# A nanobody on a YCII-related domain: residue notes from the interface

The target is a YCII-related domain-containing protein from Actinomycetota; the chain used may be one domain of a longer protein.

Target sequence: MYAVILDYIRPLDEIDAALADHVTWLDAQYAAGTFLASGRREPRVGGMIIAADVSRDVLDAALAGDPFAVRSLATHTVYEFHPSKWADGVDERLRERMS

The binder is a nanobody of 121 residues, numbered sequentially along the chain rather than by an antibody scheme.

Starting binder sequence: EVQLVESGGGTVQPGGSLRLSCEVSGTIFRFLISGWDRQAPGKQRELVATIAIGGTTYYADSVKGRFAISRDKDKNTVYLEMNNLKPEDTAVYYCDVRYFRDGGPELEPSWGQGTQVTVSS

Predicted complex (target, then binder):
Amino acid sequence: MYAVILDYIRPLDEIDAALADHVTWLDAQYAAGTFLASGRREPRVGGMIIAADVSRDVLDAALAGDPFAVRSLATHTVYEFHPSKWADGVDERLRERMS
Amino acid sequence: EVQLVESGGGTVQPGGSLRLSCEVSGTIFRFLISGWDRQAPGKQRELVATIAIGGTTYYADSVKGRFAISRDKDKNTVYLEMNNLKPEDTAVYYCDVRYFRDGGPELEPSWGQGTQVTVSS
């Protein structure tokens, strides 16, 4: 399982100009089952993606297609982790993918 | 460490064409995004074009329709075809690749030394 941290390196108006393309790319990754969750960080300095337990090669290729990567708008930092504990009420699909 | 060697720069008249090449060598994991930046004297460095491993491309508005980026996986080489060149395209052009160094967590750039393009009227 992976956590991907995005940090914006360009002004927010440039980020906003690419946001629709970024969302289209996210939708493709959700449809492929590569991503489990994503969202904007608070304060608005970047984002975070929770990725399924895919191979690192699959994750890296997916991230390379991010308009924020392609246009040099954000940095991408990848952390792999192996979940060992779960909160009560965690979505069953999420738990299955974290094996 | 990766090494990037740019070539194909030179002086051309307005409306001319050039093809830049960037040969990538050294011990690397798969590089995922390749591109070209440029810097004119007294100006900030700007992104010109990028190509991702899956084929997605991006072009700055100032070069759309005139420049084409491509990648040859067999030769580990990135190309920038520049057509209908204008005096405003005069700059040092830098190649970059981005990859995860030695399985590390960060998608990091490496840059070449640059090649001069001069469009003289």
């Amino acid at each position: 399982m992976y956590a991907v941290i995005l940090d914006y390196i360009r002004p927010l108006d440039e980020i906003d100009a690419a946001l629709a393309d970024h969302v289209t790319w996210l939708d493709a990754q959700y449809a492929a089952g590569t991503f489990l969750a994503s969202g904007r960080r608070e304060p608005r300095v970047g984002g975070m993606i929770i990725a399924a337990d895919v191979s690192r090669d699959v994750l890296d290729a997916a991230l390379a297609g991010d308009p924020f990567a392609v246009r040099s708008l954000a940095t991408h930092t990848v952390y792999e982790f192996h979940p060992s504990k779960w909160a009560d009420g965690v979505d069953e699909r999420l738990r299955e993918r974290m094996s | 460490e990766v090494q990037l060697v740019e070539s194909g720069g030179g002086t051309v008249q307005p409306g001319g064409s050039l093809r830049l090449s960037c040969e990538v060598s050294g011990t690397i994991f798969r590089f995922l995004i390749s591109g070209w930046d440029r810097q004119a004297p007294g100006k900030q460095r700007e992104l010109v074009a990028t190509i991702a491993i899956g084929g997605t491309t991006y072009y700055a508005d100032s070069v759309k329709g005139r420049f084409a980026i491509s990648r040859d996986k067999d030769k580990n080489t990135v190309y920038l075809e520049m057509n209908n060149l204008k005096p405003e395209d005069t700059a040092v052009y830098y190649c970059d690749v981005r990859y995860f160094r030695d399985g590390g967590p960060e998608l990091e750039p490496s840059w070449g030394q640059g090649t001069q393009v001069t469009v003289s009227s």

Nothing here is measured: the structures are computed, and each change in binding is read from how a structure prediction model rates that variant's interface.

## The site and the starting contacts

The target's site is a helical surface with a strand beside it. The helices supply Arg56, Asp57, Asp60, Ala61, Ala64, Gly65, Ala69, Val70 and Arg71; a loop adds Ser72, and the strand adds His76, Thr77 and Val78. It is a mixed surface: small greasy residues, with acidic and basic ones around them.

In the starting binder, CDR1 brings Arg30 to target Asp57, Leu32 to Asp60, and Ile33 to Ala64 and Ala69. In CDR2, the Thr50 side chain hydrogen-bonds to the backbone of Val70, while Ala52 packs on Ala64, Ile53 on Ala61 and Tyr58 on Arg71. Framework Leu47 also packs on Arg71. In CDR3, Arg98 hydrogen-bonds to the Ala69 backbone and to Ser72, and Phe100 lies against Arg56, Asp60 and Val78. The backbones of Gly104, Pro105 and Leu107 bond to Arg56, Val78 and His76 respectively. This binder is the first parent.

## CDR1, the CDR3 bend and the CDR2 tip

F31I, in CDR1, is predicted to leave binding to the target unchanged. Neither Phe31 nor Ile31 makes a steady contact with the target, which fits the flat result. Some CDR3 contacts do fade in the model: Phe100 loses Asp60 and Val78, and Gly104 loses its bond to Arg56. The parent stays as it was.

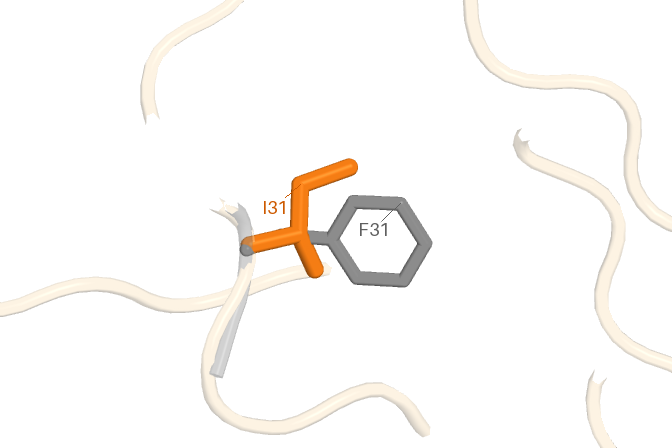
F31I in close-up, with the old side chain in gray and the new one in orange; target residues would be blue, but none is close enough to be drawn. Dashes in these pictures mark polar contacts in a single prediction; some don't hold up in repeat predictions, and the text doesn't count them.

Introduced into this binder, G103N is a neutral change for predicted binding. Position 103 is in CDR3, and both Gly103 and Asn103 only graze target Arg56. Elsewhere, binder Arg30 trades its bond to the Asp57 backbone for a salt bridge with Asp60, and Leu107 loses its backbone bond with His76. These shifts may offset one another. The parent is kept.

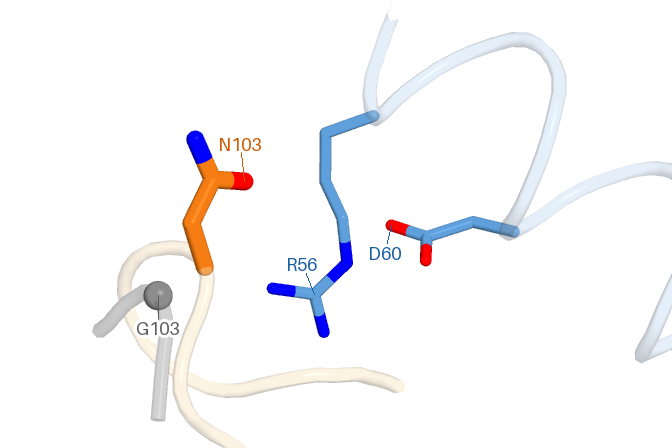
G103N in close-up, with target residues Arg56 and Asp60.

The R30G mutant shows poorer predicted binding. In the parent, the Arg30 side chain packs on target Asp57 and hydrogen-bonds to its backbone. Gly30 has no side chain to do either, and the model does not place it with confidence. The likely reason is the loss of a positive charge beside the acidic Asp57 and Asp60. Arg30 stays in the parent.

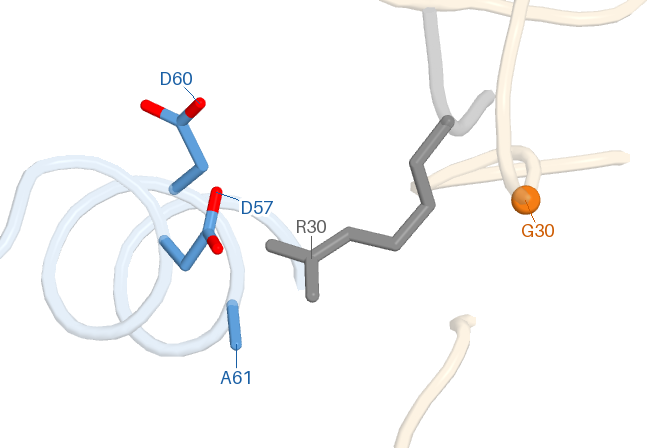
R30G in close-up, with target residues Asp57, Asp60 and Ala61.

If you make I53V in this binder, predicted binding to the target stays put. Both Ile53 and Val53, in CDR2, pack on target Ala61. Valine is slightly smaller but just as greasy, which probably suffices against so small a partner. The Arg30 bond to the Asp57 backbone drops out of this model without a visible cost. The parent keeps Ile53.

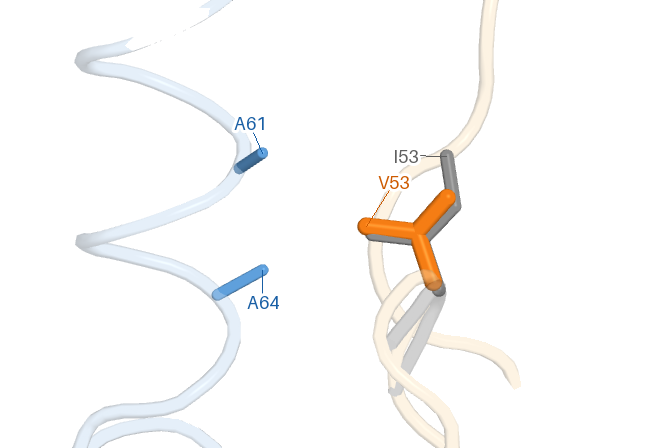
I53V in close-up, with target residues Ala61 and Ala64.

## The CDR3 loop against the helix and strand

The predicted affinity of the F100L mutant, set against the parent, comes out ahead. Phe100 packs on target Arg56, Asp60 and Val78, whereas Leu100 makes only light contact with Arg56 and Asp60. Nearby, Arg30 exchanges its Asp57 bond for a salt bridge with Asp60, and Glu106 gains a hydrogen bond to Thr77; Leu32 loses its packing on Asp60, and Leu107 its bond with His76. A smaller side chain may simply suit this spot better than a bulky aromatic one. F100L is carried forward as the new parent.

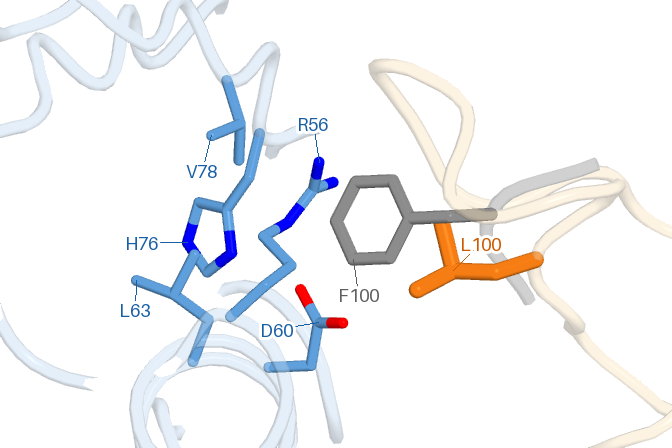
F100L in close-up, with target residues Arg56, Asp60, Leu63, His76 and Val78.

L100A + E106Y on the binder: predicted binding down vs. the parent. Ala100 touches Arg56 and Asp60 as lightly as Leu100 did. Tyr106 replaces a bond to Thr77 with a broad set of contacts: a hydrogen bond to Asp60, packing on Asp60, Leu63, His76 and Val78, and a backbone pairing with His76. Meanwhile the backbone bonds from Gly104 to Arg56 and from Pro105 to Val78 disappear, which may outweigh the new contacts. The pair is not separated, so neither mutation can be blamed alone. The parent remains the F100L binder.

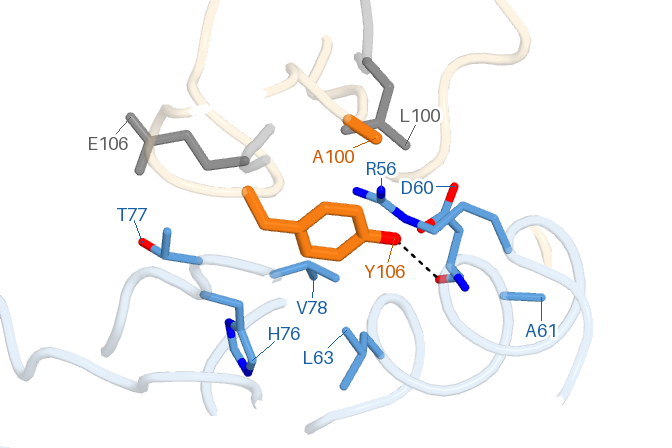
L100A + E106Y in close-up, with target residues including Arg56, Asp60, His76, Thr77 and Val78.

L100I + P109T is predicted to strengthen binding to the target. Ile100 keeps the light touch on Arg56 and Asp60, and position 109, late in CDR3, has no steady target contact before or after. In CDR1, Arg30 returns to the Asp57 backbone, giving up its salt bridge with Asp60, and Leu32 packs on Asp60 again. That recovered CDR1 packing may help, but the two mutations arrive together and the credit cannot be divided. Both go into the new parent.

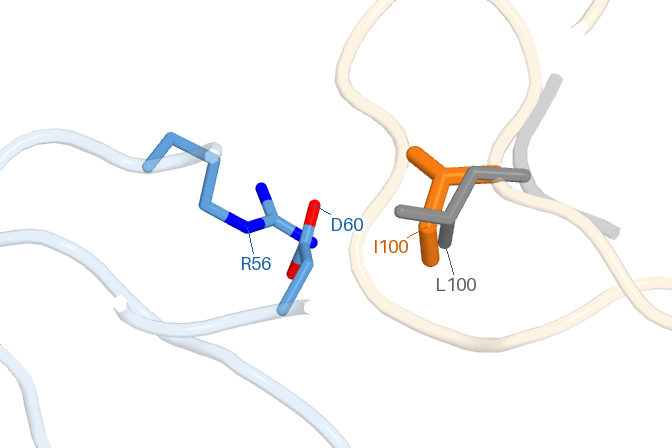
L100I in close-up, with target residues Arg56 and Asp60.

## The Val70 end: positions 50 and 98

Introduced into this binder, T50V is a setback for predicted binding. The Thr50 side chain, in CDR2, hydrogen-bonds to the backbone of target Val70. Val50 is nearly the same size and packs on Val70, but it has no hydroxyl, and the lost bond is the probable reason for the drop. Arg98 picks up a bond to that same backbone, apparently without making good the loss. The parent keeps Thr50.

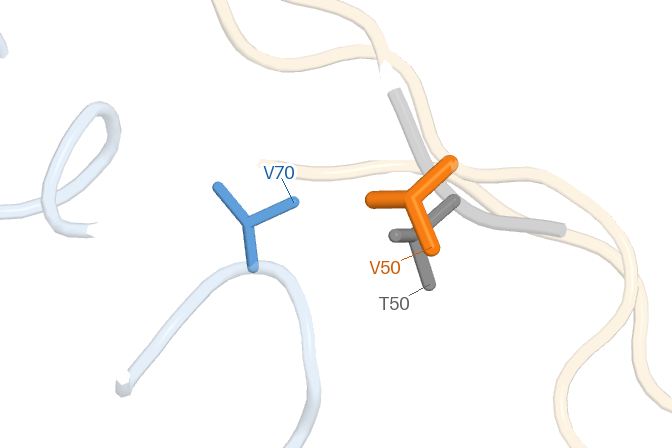
T50V in close-up, with target residue Val70.

The R98K mutant shows better predicted binding. Arg98, in CDR3, hydrogen-bonds to the Ala69 backbone, while Lys98 makes no steady contact with the target. The positive charge is retained, but the listed contacts do not explain the gain. R98K joins the parent, which now carries Lys98, Ile100 and Thr109.

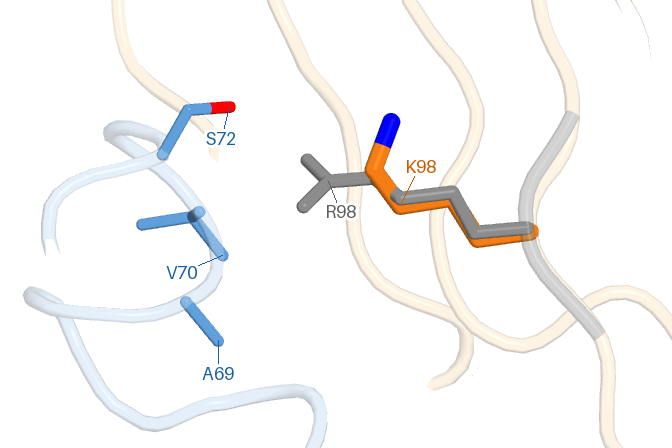
R98K in close-up, with target residues Ala69, Val70 and Ser72.

## The end of CDR3 and the Ile33 contact

If you make L107T in this binder, predicted binding to the target goes down sharply. Leu107 has no steady target contact in this parent, and Thr107 only grazes His76. The changes are mostly elsewhere: Arg30 leaves Asp57 for a salt bridge with Asp60 and comes close to the like-charged Arg56, Ile33 now packs on Val70, and Gly103 loses its backbone bond to Arg56. That crowding of positive charge may contribute, though it hardly accounts for so large a fall. Leu107 stays.

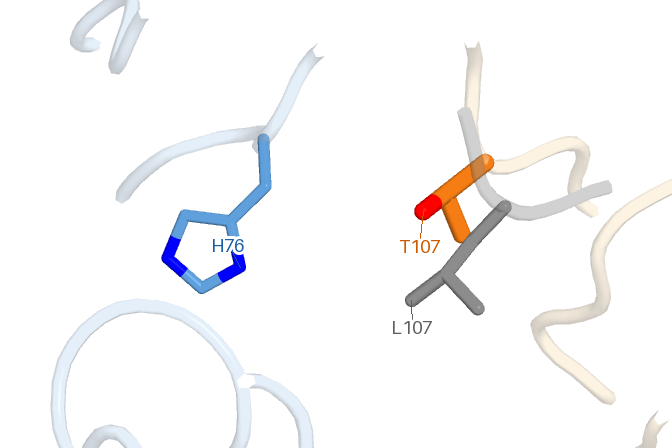
L107T in close-up, with target residue His76.

The predicted affinity of the E106R mutant, set against the parent, comes out even. Glu106 lightly touches His76 and Thr77, and Arg106 packs on Thr77. Reversing the charge makes no predicted difference, so charge is probably not important here. The parent keeps Glu106.

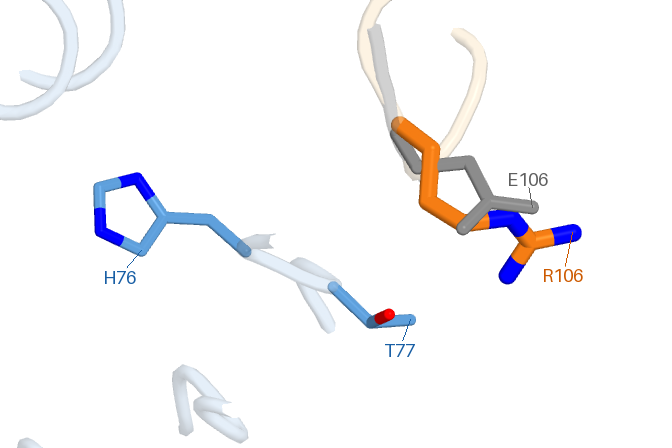
E106R in close-up, with target residues His76 and Thr77.

I33V on the binder: predicted binding down by a wide margin vs. the parent. Ile33, in CDR1, packs on target Ala64 and Ala69. Val33 is just one carbon shorter, yet the model no longer places it with confidence. The shorter side chain probably fills the space against these small alanines less well. Ile33 stays.

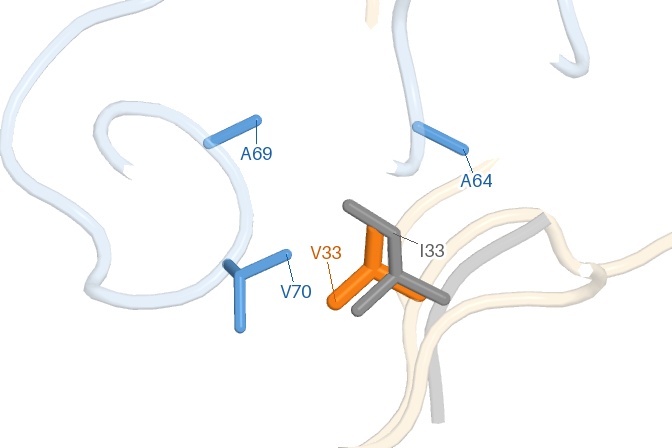
I33V in close-up, with target residues Ala64, Ala69 and Val70.

G103D is predicted to weaken binding to the target. Gly103 bonds through its backbone to Arg56; Asp103 keeps that bond and also packs on Arg56. An acid beside a base would be expected to help, so the contacts do not explain the loss. The parent keeps Gly103.

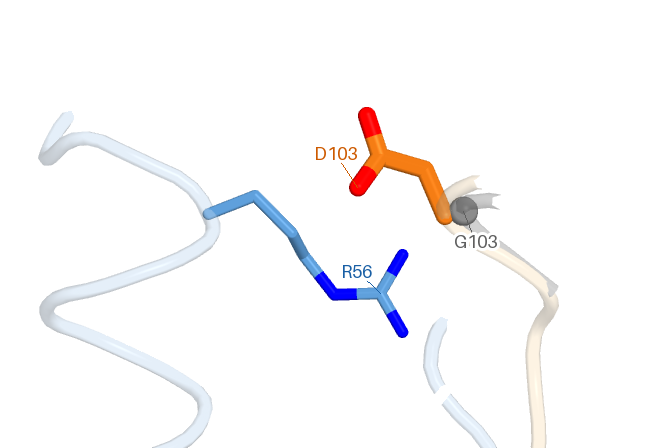
G103D in close-up, with target residue Arg56.

Introduced into this binder, I100Y is a setback for predicted binding. Ile100 lightly touches Arg56 and Asp60, whereas Tyr100 packs on Asp60 and Val78, and Leu107 regains its backbone bond with His76. More contact does not mean a better prediction here; the size of the aromatic ring is a plausible reason, in line with F100L. Ile100 remains.

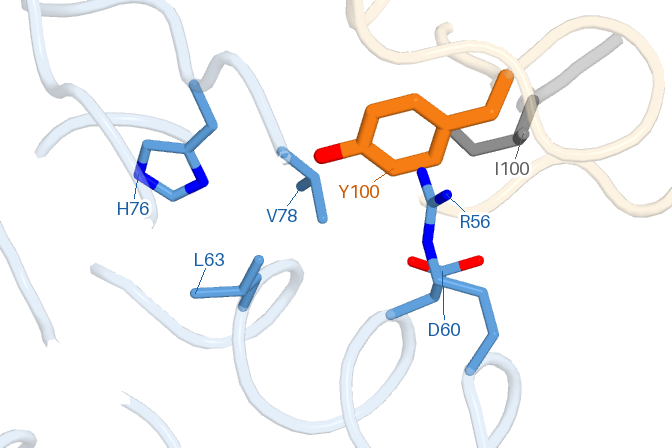
I100Y in close-up, with target residues including Arg56, Asp60, His76 and Val78.

The P105Y mutant shows much poorer predicted binding. Pro105 pairs with Val78 backbone to backbone, and Tyr105 keeps that pairing while also packing on target Tyr79. Gly103, however, loses its bond to Arg56. The much larger side chain may disturb the loop around it. Pro105 stays.

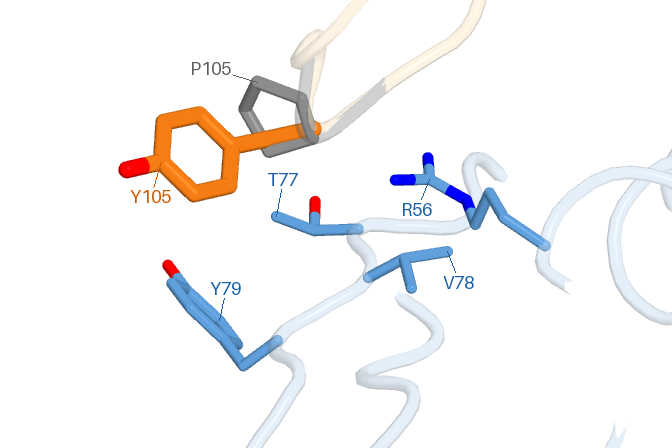
P105Y in close-up, with target residues Arg56, Thr77, Val78 and Tyr79.

## Back across CDR2, CDR3 and CDR1

If you make Y58D + I100V in this binder, predicted binding to the target goes down sharply. Tyr58, in CDR2, packs on target Arg71, and Ile100 lightly touches Arg56 and Asp60. The model places neither Asp58 nor Val100 with confidence. Losing the aromatic ring against Arg71 may matter, but the mutations are not tested apart. The parent is unchanged.

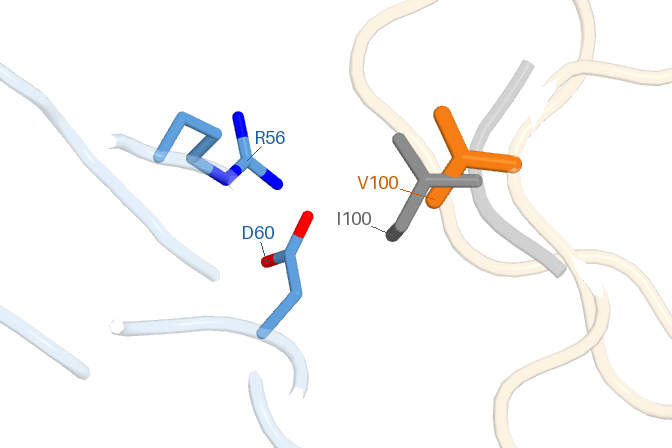
I100V in close-up, laid onto the earlier design's pose, with target residues Arg56 and Asp60.

The predicted affinity of the E106T mutant, set against the parent, comes out even. Glu106 grazes His76 and Thr77; Thr106 packs on Thr77. As with E106R, a different polar side chain seems to be tolerated. Glu106 is kept.

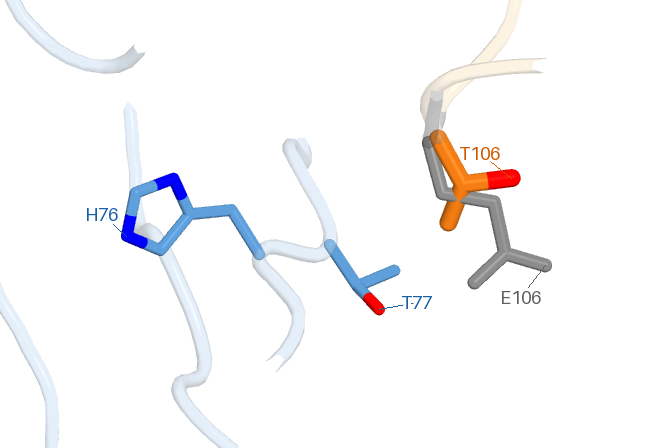
E106T in close-up, with target residues His76 and Thr77.

R30I on the binder: predicted binding down vs. the parent. In this parent, Arg30 packs on Asp57, bonds to its backbone and forms a salt bridge with it. Ile30 makes no steady contact. As with R30G, the missing positive charge is the likely reason, and here a sizeable greasy side chain does not replace it. Arg30 stays.

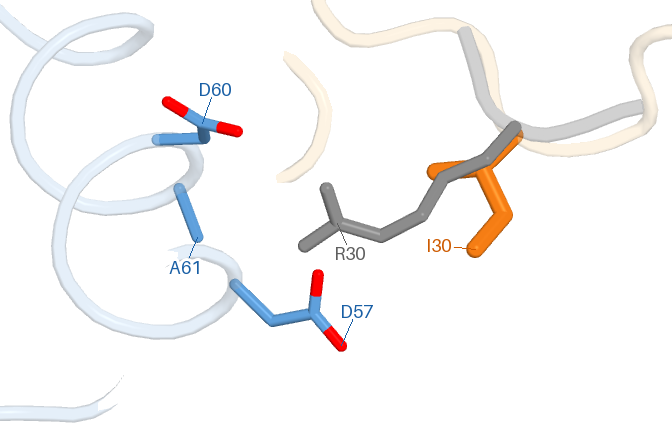
R30I in close-up, with target residues Asp57, Asp60 and Ala61.

L32W + E106Y is predicted to weaken binding to the target greatly. Trp32 spreads from Asp60 onto Ala61 and Ala64, and Tyr106 touches His76 and Thr77 as lightly as Glu106 did. Ile100 now packs on Asp60, but Arg30 loses its packing and backbone bond at Asp57, and Ala52 comes off Ala64. The bulk of tryptophan may push these neighbors aside, though the pair leaves the blame shared. The parent stands.

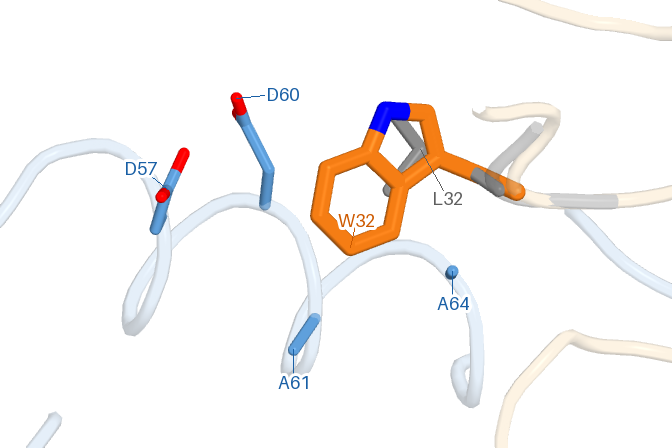
L32W in close-up, with target residues Asp57, Asp60, Ala61 and Ala64.

## The best binder

The best design is the parent carrying R98K + F100I + P109T relative to the start, and its predicted binding is far better than the starting binder's.

Final binder sequence: EVQLVESGGGTVQPGGSLRLSCEVSGTIFRFLISGWDRQAPGKQRELVATIAIGGTTYYADSVKGRFAISRDKDKNTVYLEMNNLKPEDTAVYYCDVKYIRDGGPELETSWGQGTQVTVSS

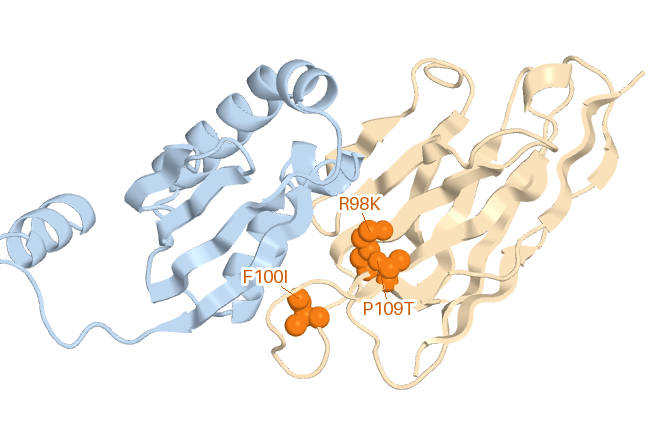
The whole final complex, with the target in pale blue, the binder in pale orange, and the side chains that differ from the start as orange spheres.

## What this target wants from a binder

The predictions favor a positive, long side chain at position 30, facing Asp57 and Asp60; neither glycine nor isoleucine replaces it. They favor isoleucine at 33, where even valine costs a great deal against Ala64 and Ala69, and threonine at 50, whose side chain can bond to the Val70 backbone. Position 53 needs only a modest greasy side chain against Ala61.

In CDR3, position 100 favors a mid-sized greasy residue over a large aromatic one. Leucine improves on phenylalanine and tyrosine falls behind isoleucine, but isoleucine's edge over leucine comes with P109T, and alanine and valine are tested only in pairs. Lysine is preferred to arginine at 98, for reasons the contacts do not show. Proline at 105 and leucine at 107 are best left alone, and so is glycine at 103 where aspartate is the alternative, although asparagine there is neutral in the starting binder. Position 106 accepts arginine or threonine; tyrosine appears only in losing pairs. Leu32 and Tyr58 are also worth keeping, with less certainty, since each is changed only alongside another residue.

The main thing to avoid is judging a mutation by added contact alone: several bulky side chains here touch more of the target and are still predicted to bind less well.